# A minibinder for a fungal short-chain dehydrogenase

A tyrosine on a β-strand marks the centre of this site on a short-chain dehydrogenase from leotiomyceta. A 74-residue minibinder pairs its own strand with that one and lays helices over the neighbouring surface. All structures and binding outcomes here are computed, not measured.

Target sequence: MSIPSPIVLILGAGPNIGQSVARAFAAKGYRTALTSRKATEANNSANEIYIEADFTDPSSVVNAFSKVKSELGMPPSVVVYNAAGANLNPPDDPLALALSNFERSLTINATSAFVAAQQATLGFAKLPDTASRTFIYTGNILNTNFVIPPLMDLGVGKSAMSHVVQASAGAYGGKGFK

Starting binder: SEDEELFKFIYENFSLVLDYGKLYLIAYDEEEVKIVKEAQEEYTGISEEKFERIVKLIKKNPDKFIEILMEKLN

In silico complex, binder last:
């Protein structure tokens, strides 16, 4: 009966897997919220909203969660953090990477992802007892104990966030890495 | 060889190979995770089994992967 349809929030739904994931959840009856750097709210509907977000600024994550609550009336039960940032570094001199680019990459790949996990679990606590609760961080090949110097900064951020996930899985009752 | 064909796949589908990854979970419902895994495979054409083969290949010959990466992202 009358429990509102659950919501999936895709943090980083550019031309990548994020839109495919959103469509798959929509086909299962979920309402969807998609973020991108160039979202246009004119395309919003009762069941699908678009949120402009730039995860070089972690407060953008908090804003995205606030918009889901204000526009769809409840926190998301599914959160997928799919945003990533990277620089292409010379294979023989990855330490030539400018500090500002290293910091920007780390913010997108780790700090903002941490904020997303924090916001997701705060929202999960407010969902009905019968709701599912799912937080997913999308890692890649650099999270398989494999280092590729030209993508050093991407690897650092994803490794940092994988540690956050490992520590959090024990505390919040989810299964670990798979 | 199988390795040559898999590197050809990596070369021709490079952006999808980089986008594919292992899912990291804090709290989860198994059916919701399955939805994400299936959507990822549908989008990329890369199964979890194929990804494991790609990882093993790149670890065996990382210089070839770096060569491809520098051609594709340069």
């Amino acid at each position: 009966m009358s429990i509102p349809s659950p919501i999936v929030l895709i943090l980083g739904a550019g031309p990548n897997i994020g839109q495919s994931v959103a469509r798959a959840f929509a086909a299962k009856g979920y309402r969807t919220a998609l973020t991108s750097r160039k979202a246009t709210e004119a395309n919003n509907s009762a069941n699908e909203i678009y949120i402009e977000a730039d995860f070089t600024d972690p407060s953008s994550v908090v804003n995205a969660f606030s918009k889901v609550k204000s526009e769809l009336g409840m926190p998301p039960s599914v959160v997928v953090y799919n945003a990533a940032g990277a620089n292409l570094n010379p294979p023989d001199d990855p330490l030539a990477l400018a500090l500002s680019n290293f910091e920007r990459s780390l913010t997108i790949n780790a700090t903002s992802a941490f904020v997303a996990a924090q916001q997701a679990t705060l929202g999960f606590a407010k969902l009905p007892d019968t709701a599912s609760r799912t937080f997913i961080y999308t890692g890649n090949i650099l999270n398989t104990n494999f280092v590729i110097p030209p993508l050093m900064d991407l690897g650092v951020g994803k490794s940092a966030m994988s540690h956050v996930v490992q520590a959090s899985a024990g505390a919040y009752g989810g299964k670990g890495f798979k | 060889s199988e390795d040559e064909e898999l590197f050809k796949f990596i070369y021709e589908n490079f952006s999808l190979v980089l986008d594919y990854g292992k899912l990291y979970l804090i709290a989860y419902d198994e059916e919701e995770v399955k939805i994400v895994k299936e959507a990822q495979e549908e989008y990329t054409g890369i199964s979890e089994e194929k990804f494991e083969r790609i990882v093993k290949l790149i670890k065996k010959n990382p210089d070839k992967f770096i060569e491809i990466l520098m051609e594709k992202l340069n």

Binder residues 23–27 run alongside target F135, I136 and the tyrosine, Y137. Binder helix 2 covers the target helix bearing V21 and F25, while helices 3 and 4 meet the loops around L88 and I141–L151. Changes are always made to the binder.

## 1. L18→G, L73→M

Predicted binding is essentially unchanged from the start. In helix 4, M73 keeps the leucine's contact with target L88 and also reaches L151. G18, in helix 1, gives up only a glancing touch on target N140. The salt bridge from binder E30 to target K175 disappears. The starting design remains the running best.

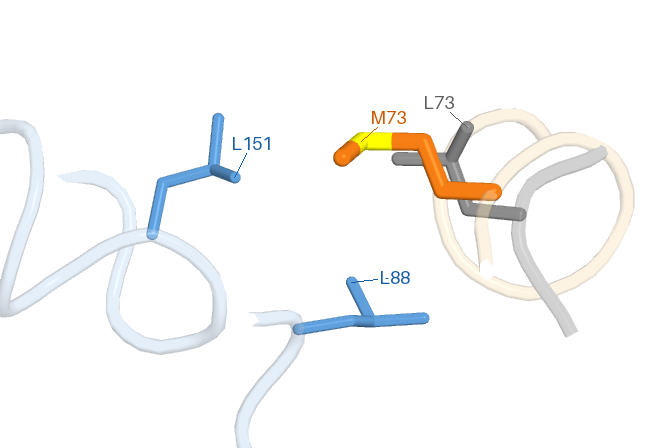
L73→M beside target L88 and L151, with the old side chain gray, the new one orange and target residues blue. Here and below, any dashes link polar atoms that lie close in one sampled model; the discussion ignores those that don't recur across predictions.

## 2. Y24→F, Y28→L, F65→W, M70→Y

This variant comes out far behind in the prediction. Lacking a hydroxyl, strand residue F24 loses the hydrogen bond to the backbone of target N143. In the following loop, L28 switches its backbone pairing from target R133 to K178. In helix 4, W65 meets target I141 instead of I148, and Y70 adds a hydrogen bond to the backbone of target N89. No single change can be blamed.

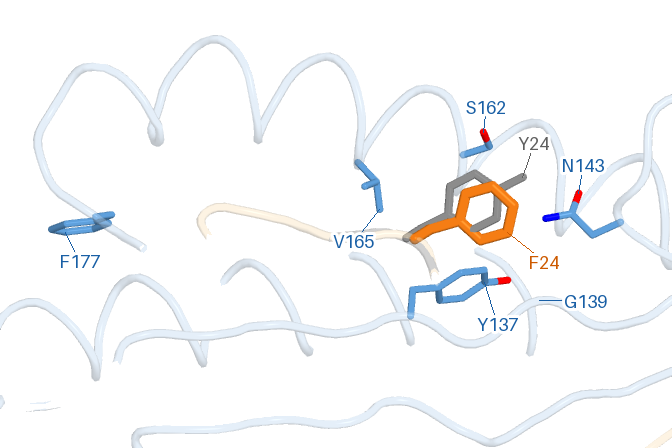
Y24→F among target Y137, N143, S162 and V165.

## 3. G21→L, E30→K, I66→M, L73→Y

Predicted binding is greatly reduced. M66 and Y73 keep their predecessors' partners, loop residue L21 only brushes the target, and K30 trades the salt bridge with target K175 for contacts with T134 and K178. The binder shifts, and its Y24 pairs with target G139 instead of Y137. That slip in strand alignment may explain the loss, though its cause is not isolated.

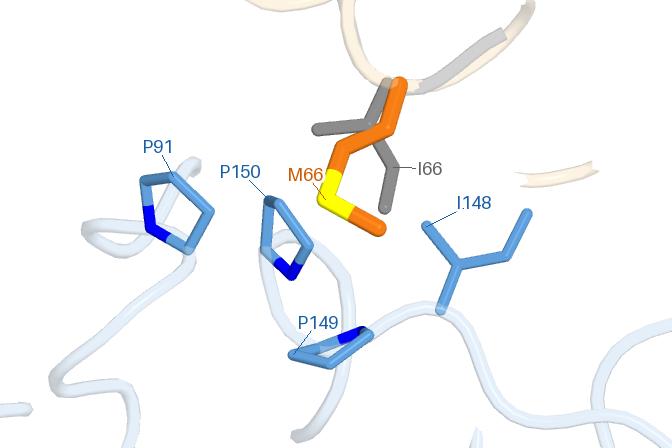
I66→M near target P91 and P150.

## 4. L25→V, E30→R

The pair falls far behind in the prediction. Strand residue V25 still rests against target I136, while R30, in helix 2, puts a positive charge beside target K175. Binder A27 and D29 lose backbone hydrogen bonds to target F135 and T134, respectively. Charge repulsion could contribute, but the two changes are not separated here.

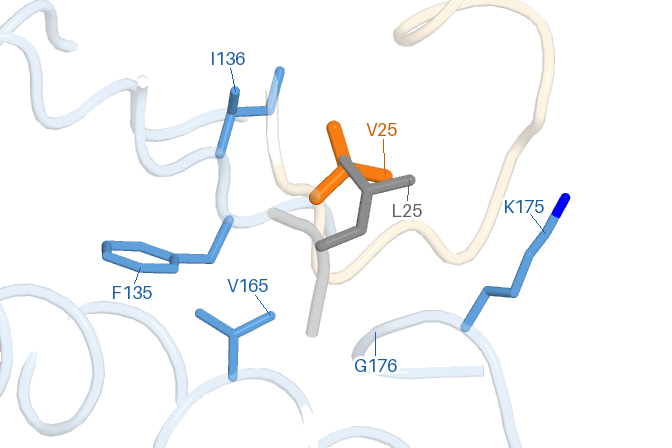
L25→V beside target F135 and I136.

## 5. K22→P, Y43→A

Predicted binding is improved, making this the running best, with both changes carried forward. Just before the strand, P22 keeps the backbone hydrogen bond to target G139 and adds contact with N140. Proline restricts the backbone and may steady the approach to the strand. In helix 2, the small A43 retains target I17 but releases N16 and S20, which binder L16 and A39 now lean against. Either change could supply the gain.

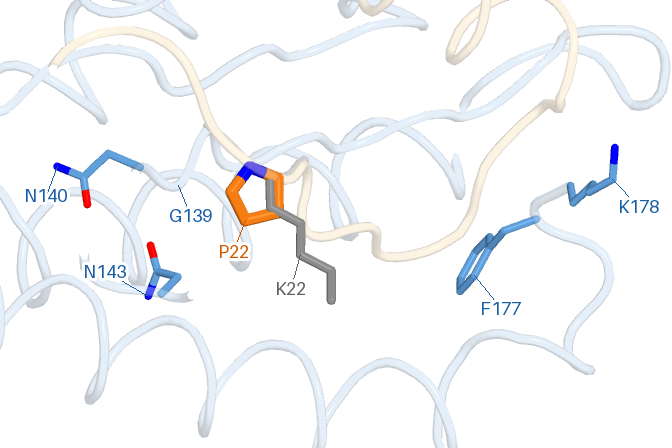
K22→P beside target G139, N140 and N143.

## 6. L23→H, I35→V, V36→I, V55→L

These changes reduce predicted binding. V35 and I36 preserve helix 2's contacts around target F25, while L55, in helix 3, loses target I141. On the strand, the more polar H23 hydrogen-bonds to the backbone of target G139, and binder P22 loses its own bond there. Histidine may be competing with the existing pairing.

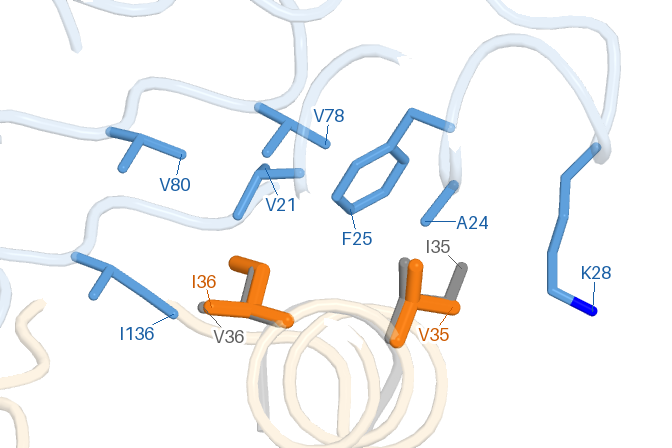
V36→I and I35→V against target V21, A24, F25 and K28.

## 7. G21→L, Y24→F, E30→D, K59→R

The prediction places this variant far behind the running best. The binder shifts, with F24 leaving target Y137 and V165 to pair with G139 and N140. In helix 3, R59 keeps target F146 but loses the hydrogen bond to T144. L21 and D30 make little or no contact. The displaced strand is a plausible reason, though any of the changes might provoke it.

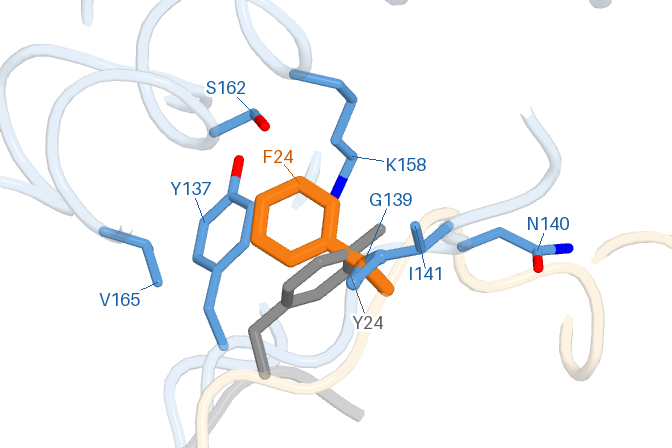
Y24→F, with the old binder laid onto the new pose, near target Y137, G139, N140 and I141.

## 8. Y24→F, L25→V, Y28→N, D29→S

This variant comes out ahead in the prediction and becomes the running best, with all four changes kept. F24 and V25 hold the same target partners as before, and S29 lets go of target S132 and T134. N28 keeps the backbone pairing with target R133 and adds hydrogen bonds to the backbones of A131, R133 and G173.

A compact amide plausibly suits this exposed backbone, although its contribution is not isolated. Y24→F and L25→V both appear in earlier losing variants, a reminder that a poor combination does not condemn each member.

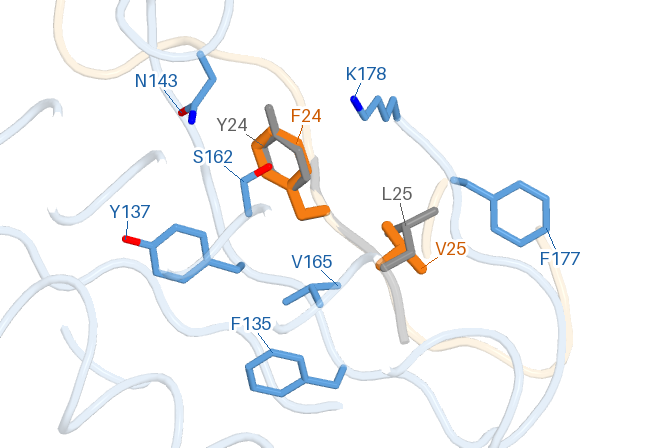
Y24→F and L25→V near target F135, Y137 and V165.

## 9. A27→K, N28→F, I35→L, E42→K

Predicted binding is sharply reduced. F28 lies against target R133, G176 and F177 but makes none of the asparagine's hydrogen bonds. L35 loses target A24, while K27 stays on target T134 and K42 remains peripheral. The altered loop and helix contacts may act together.

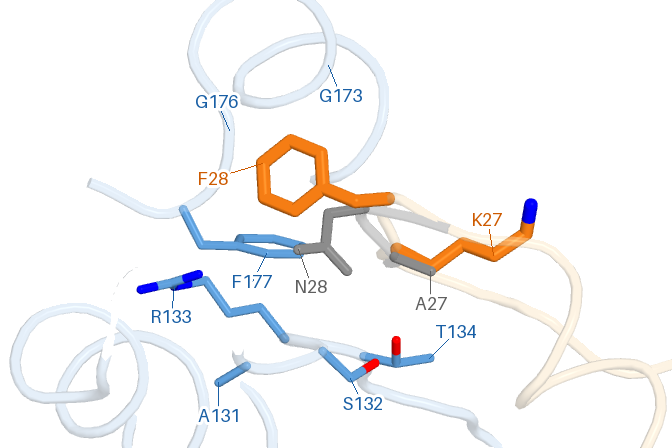
N28→F and A27→K near target R133, T134 and F177.

## 10. F24→Q, F65→E

The variant trails the running best in the prediction. Q24 keeps the backbone pairing with target Y137 and hydrogen-bonds to S162, but no longer covers G139 or N143. The charged E65 scarcely reaches target I148. Both changes replace an aromatic ring with a polar group, so lost nonpolar packing is a likely cost.

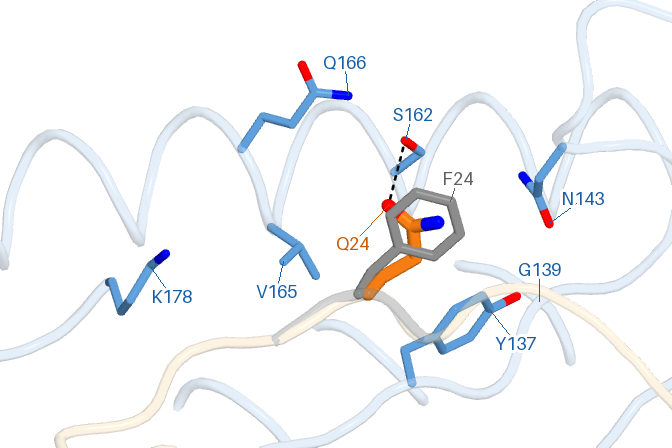
F24→Q among target Y137, S162 and V165.

## 11. F24→L, I58→P

Predicted binding is reduced. L24 retains target Y137, S162 and V165 but, like glutamine, misses G139 and N143, suggesting that a ring fills this space better. P58 still touches target F146, yet proline may also strain helix 3.

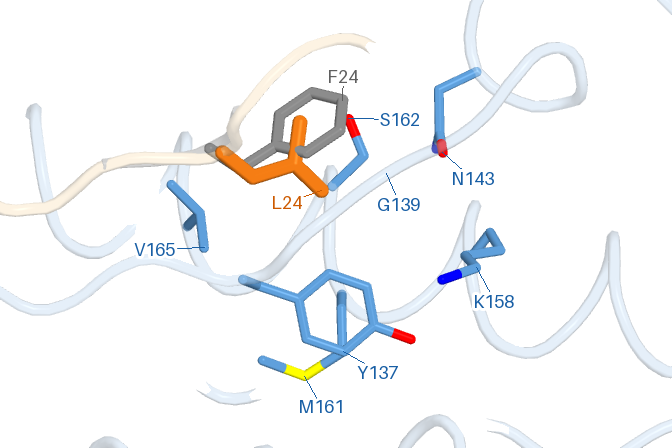
F24→L near target Y137, G139, N143 and V165.

## 12. Y20→I, A27→R, N28→P, E32→I

The prediction is about level, and the running best stands. P28 loses the asparagine's hydrogen bonds, and I32 loses those to target Y30 and S132 while keeping the glutamate's packing. I20 stays peripheral. Meanwhile, R27 reaches target F124 and pairs with the backbone of Y172, despite sitting near the like-charged R133. Binder L23 and V25 gain backbone bonds to target F177 and K175. These gains may offset the losses.

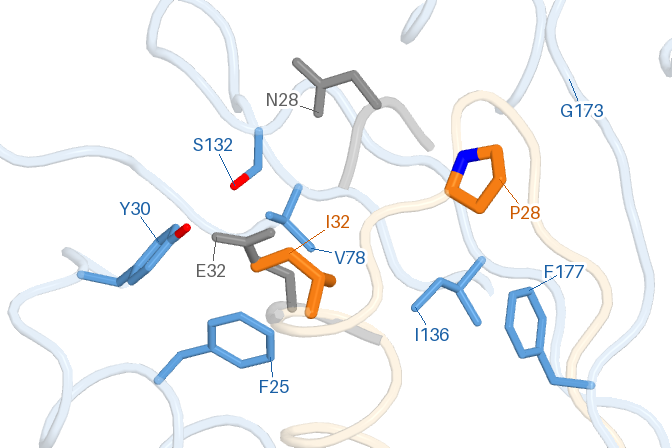
E32→I and N28→P near target F25, Y30, S132 and G173.

## 13. E30→K, A43→R, I54→M, L73→I

Predicted binding is effectively unchanged, and nothing is carried forward. R43 hydrogen-bonds to target P15 and N16, but binder A39 loses its hold on target S20, possibly an even trade. I73 keeps target L88, and neither K30 nor M54 makes lasting contact.

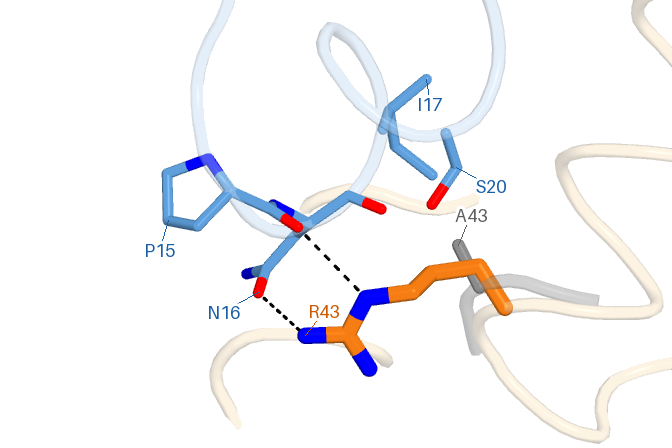
A43→R beside target P15, N16 and S20.

## 14. L23→E, I54→Q

This pair comes out far behind in the prediction. E23 leaves target I136 and T138, forms a salt bridge with K158 and pairs with Y137, normally the partner of binder F24. Binder P22 loses target G139. Since Q54, in helix 3, gives up only a faint touch on target I141, the likelier cause is a charge pulling the strand out of alignment.

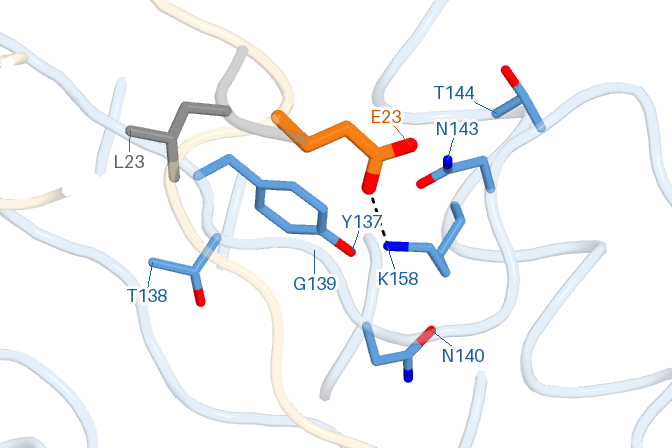
L23→E near target Y137, G139 and K158.

## 15. A27→L, I58→L

Predicted binding is reduced relative to the running best. L58 preserves contact with target F146. At the strand's end, L27 leaves target T134 for F124, R133 and Y172, and binder N28 loses its side-chain bond to the backbone of R133.

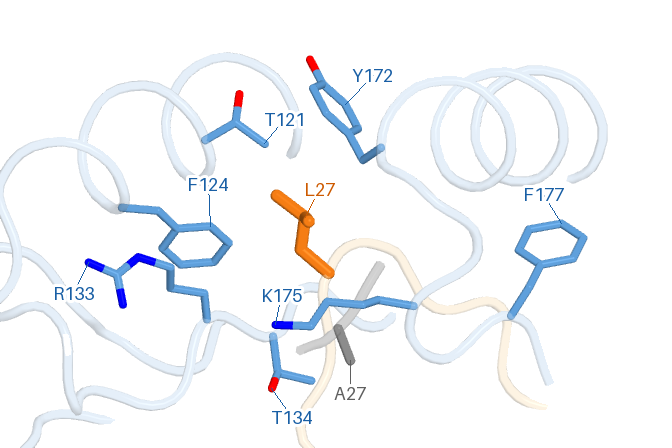
A27→L among target F124, R133, T134 and Y172.

## 16. A27→L, L73→R

This variant also lands behind in the prediction. R73 still meets target L88. L27 again reaches target F124, R133 and Y172, now with F177, while binder N28 loses its side-chain bonds to target A131 and R133. The repeated result suggests that leucine disturbs the loop without adequate compensation, though it is never tested alone.

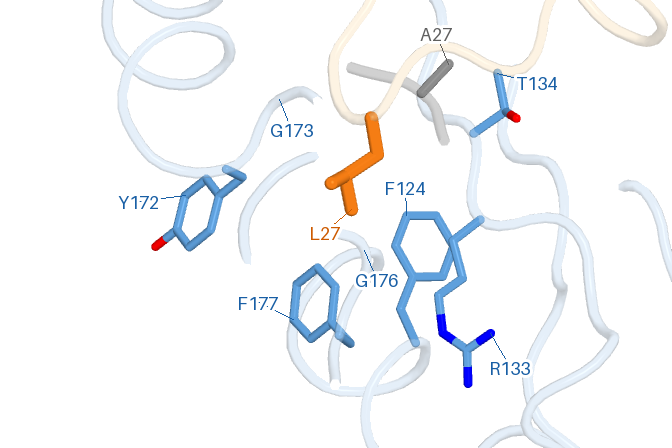
A27→L near target F124, R133, Y172 and F177.

## What the predictions favor

The best design overall is variant 8, which carries K22→P, Y24→F, L25→V, Y28→N, D29→S and Y43→A. Its predicted binding is improved over the start, and its interface is modelled with confidence.

Final binder: SEDEELFKFIYENFSLVLDYGPLFVIANSEEEVKIVKEAQEEATGISEEKFERIVKLIKKNPDKFIEILMEKLN

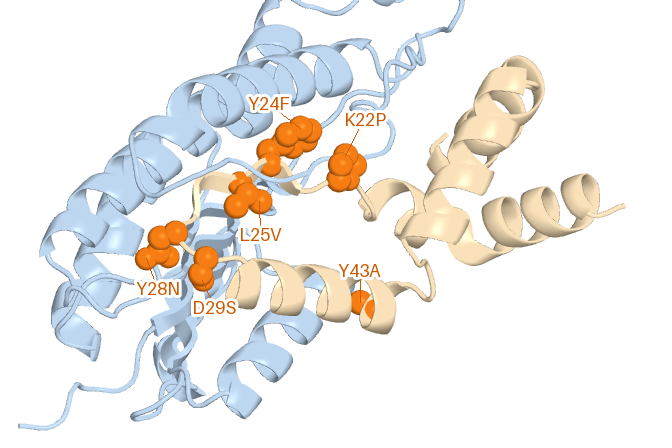
The final complex, with the target pale blue, the binder pale orange and side chains that differ from the start as orange spheres.

The predictions favor a well-aligned strand, with binder P22, F24 and I26 bonded to the backbones of target G139, Y137 and F135. Nonpolar side chains at binder positions 23 and 25 cover target I136, and an aromatic ring appears preferable at 24. Alanine at 27 with asparagine at 28 suits the strand's end, although a variant with arginine and proline there draws level.

On either side, the modelled interface is mostly hydrophobic. Binder I35 and V36 cover the patch around target F25, with binder E32 adding hydrogen bonds nearby. Binder F51, V55 and I58 meet target I141, T144 and F146, while binder F65, I66, L69, M70 and L73 span the surface around target L88, I148 and P150.

Because every variant combines changes, the cautions are inferences. The predictions disfavor polar or charged replacements at binder position 23, loss of the ring at 24, leucine at 27, and combinations that gain new contacts at the price of strand alignment.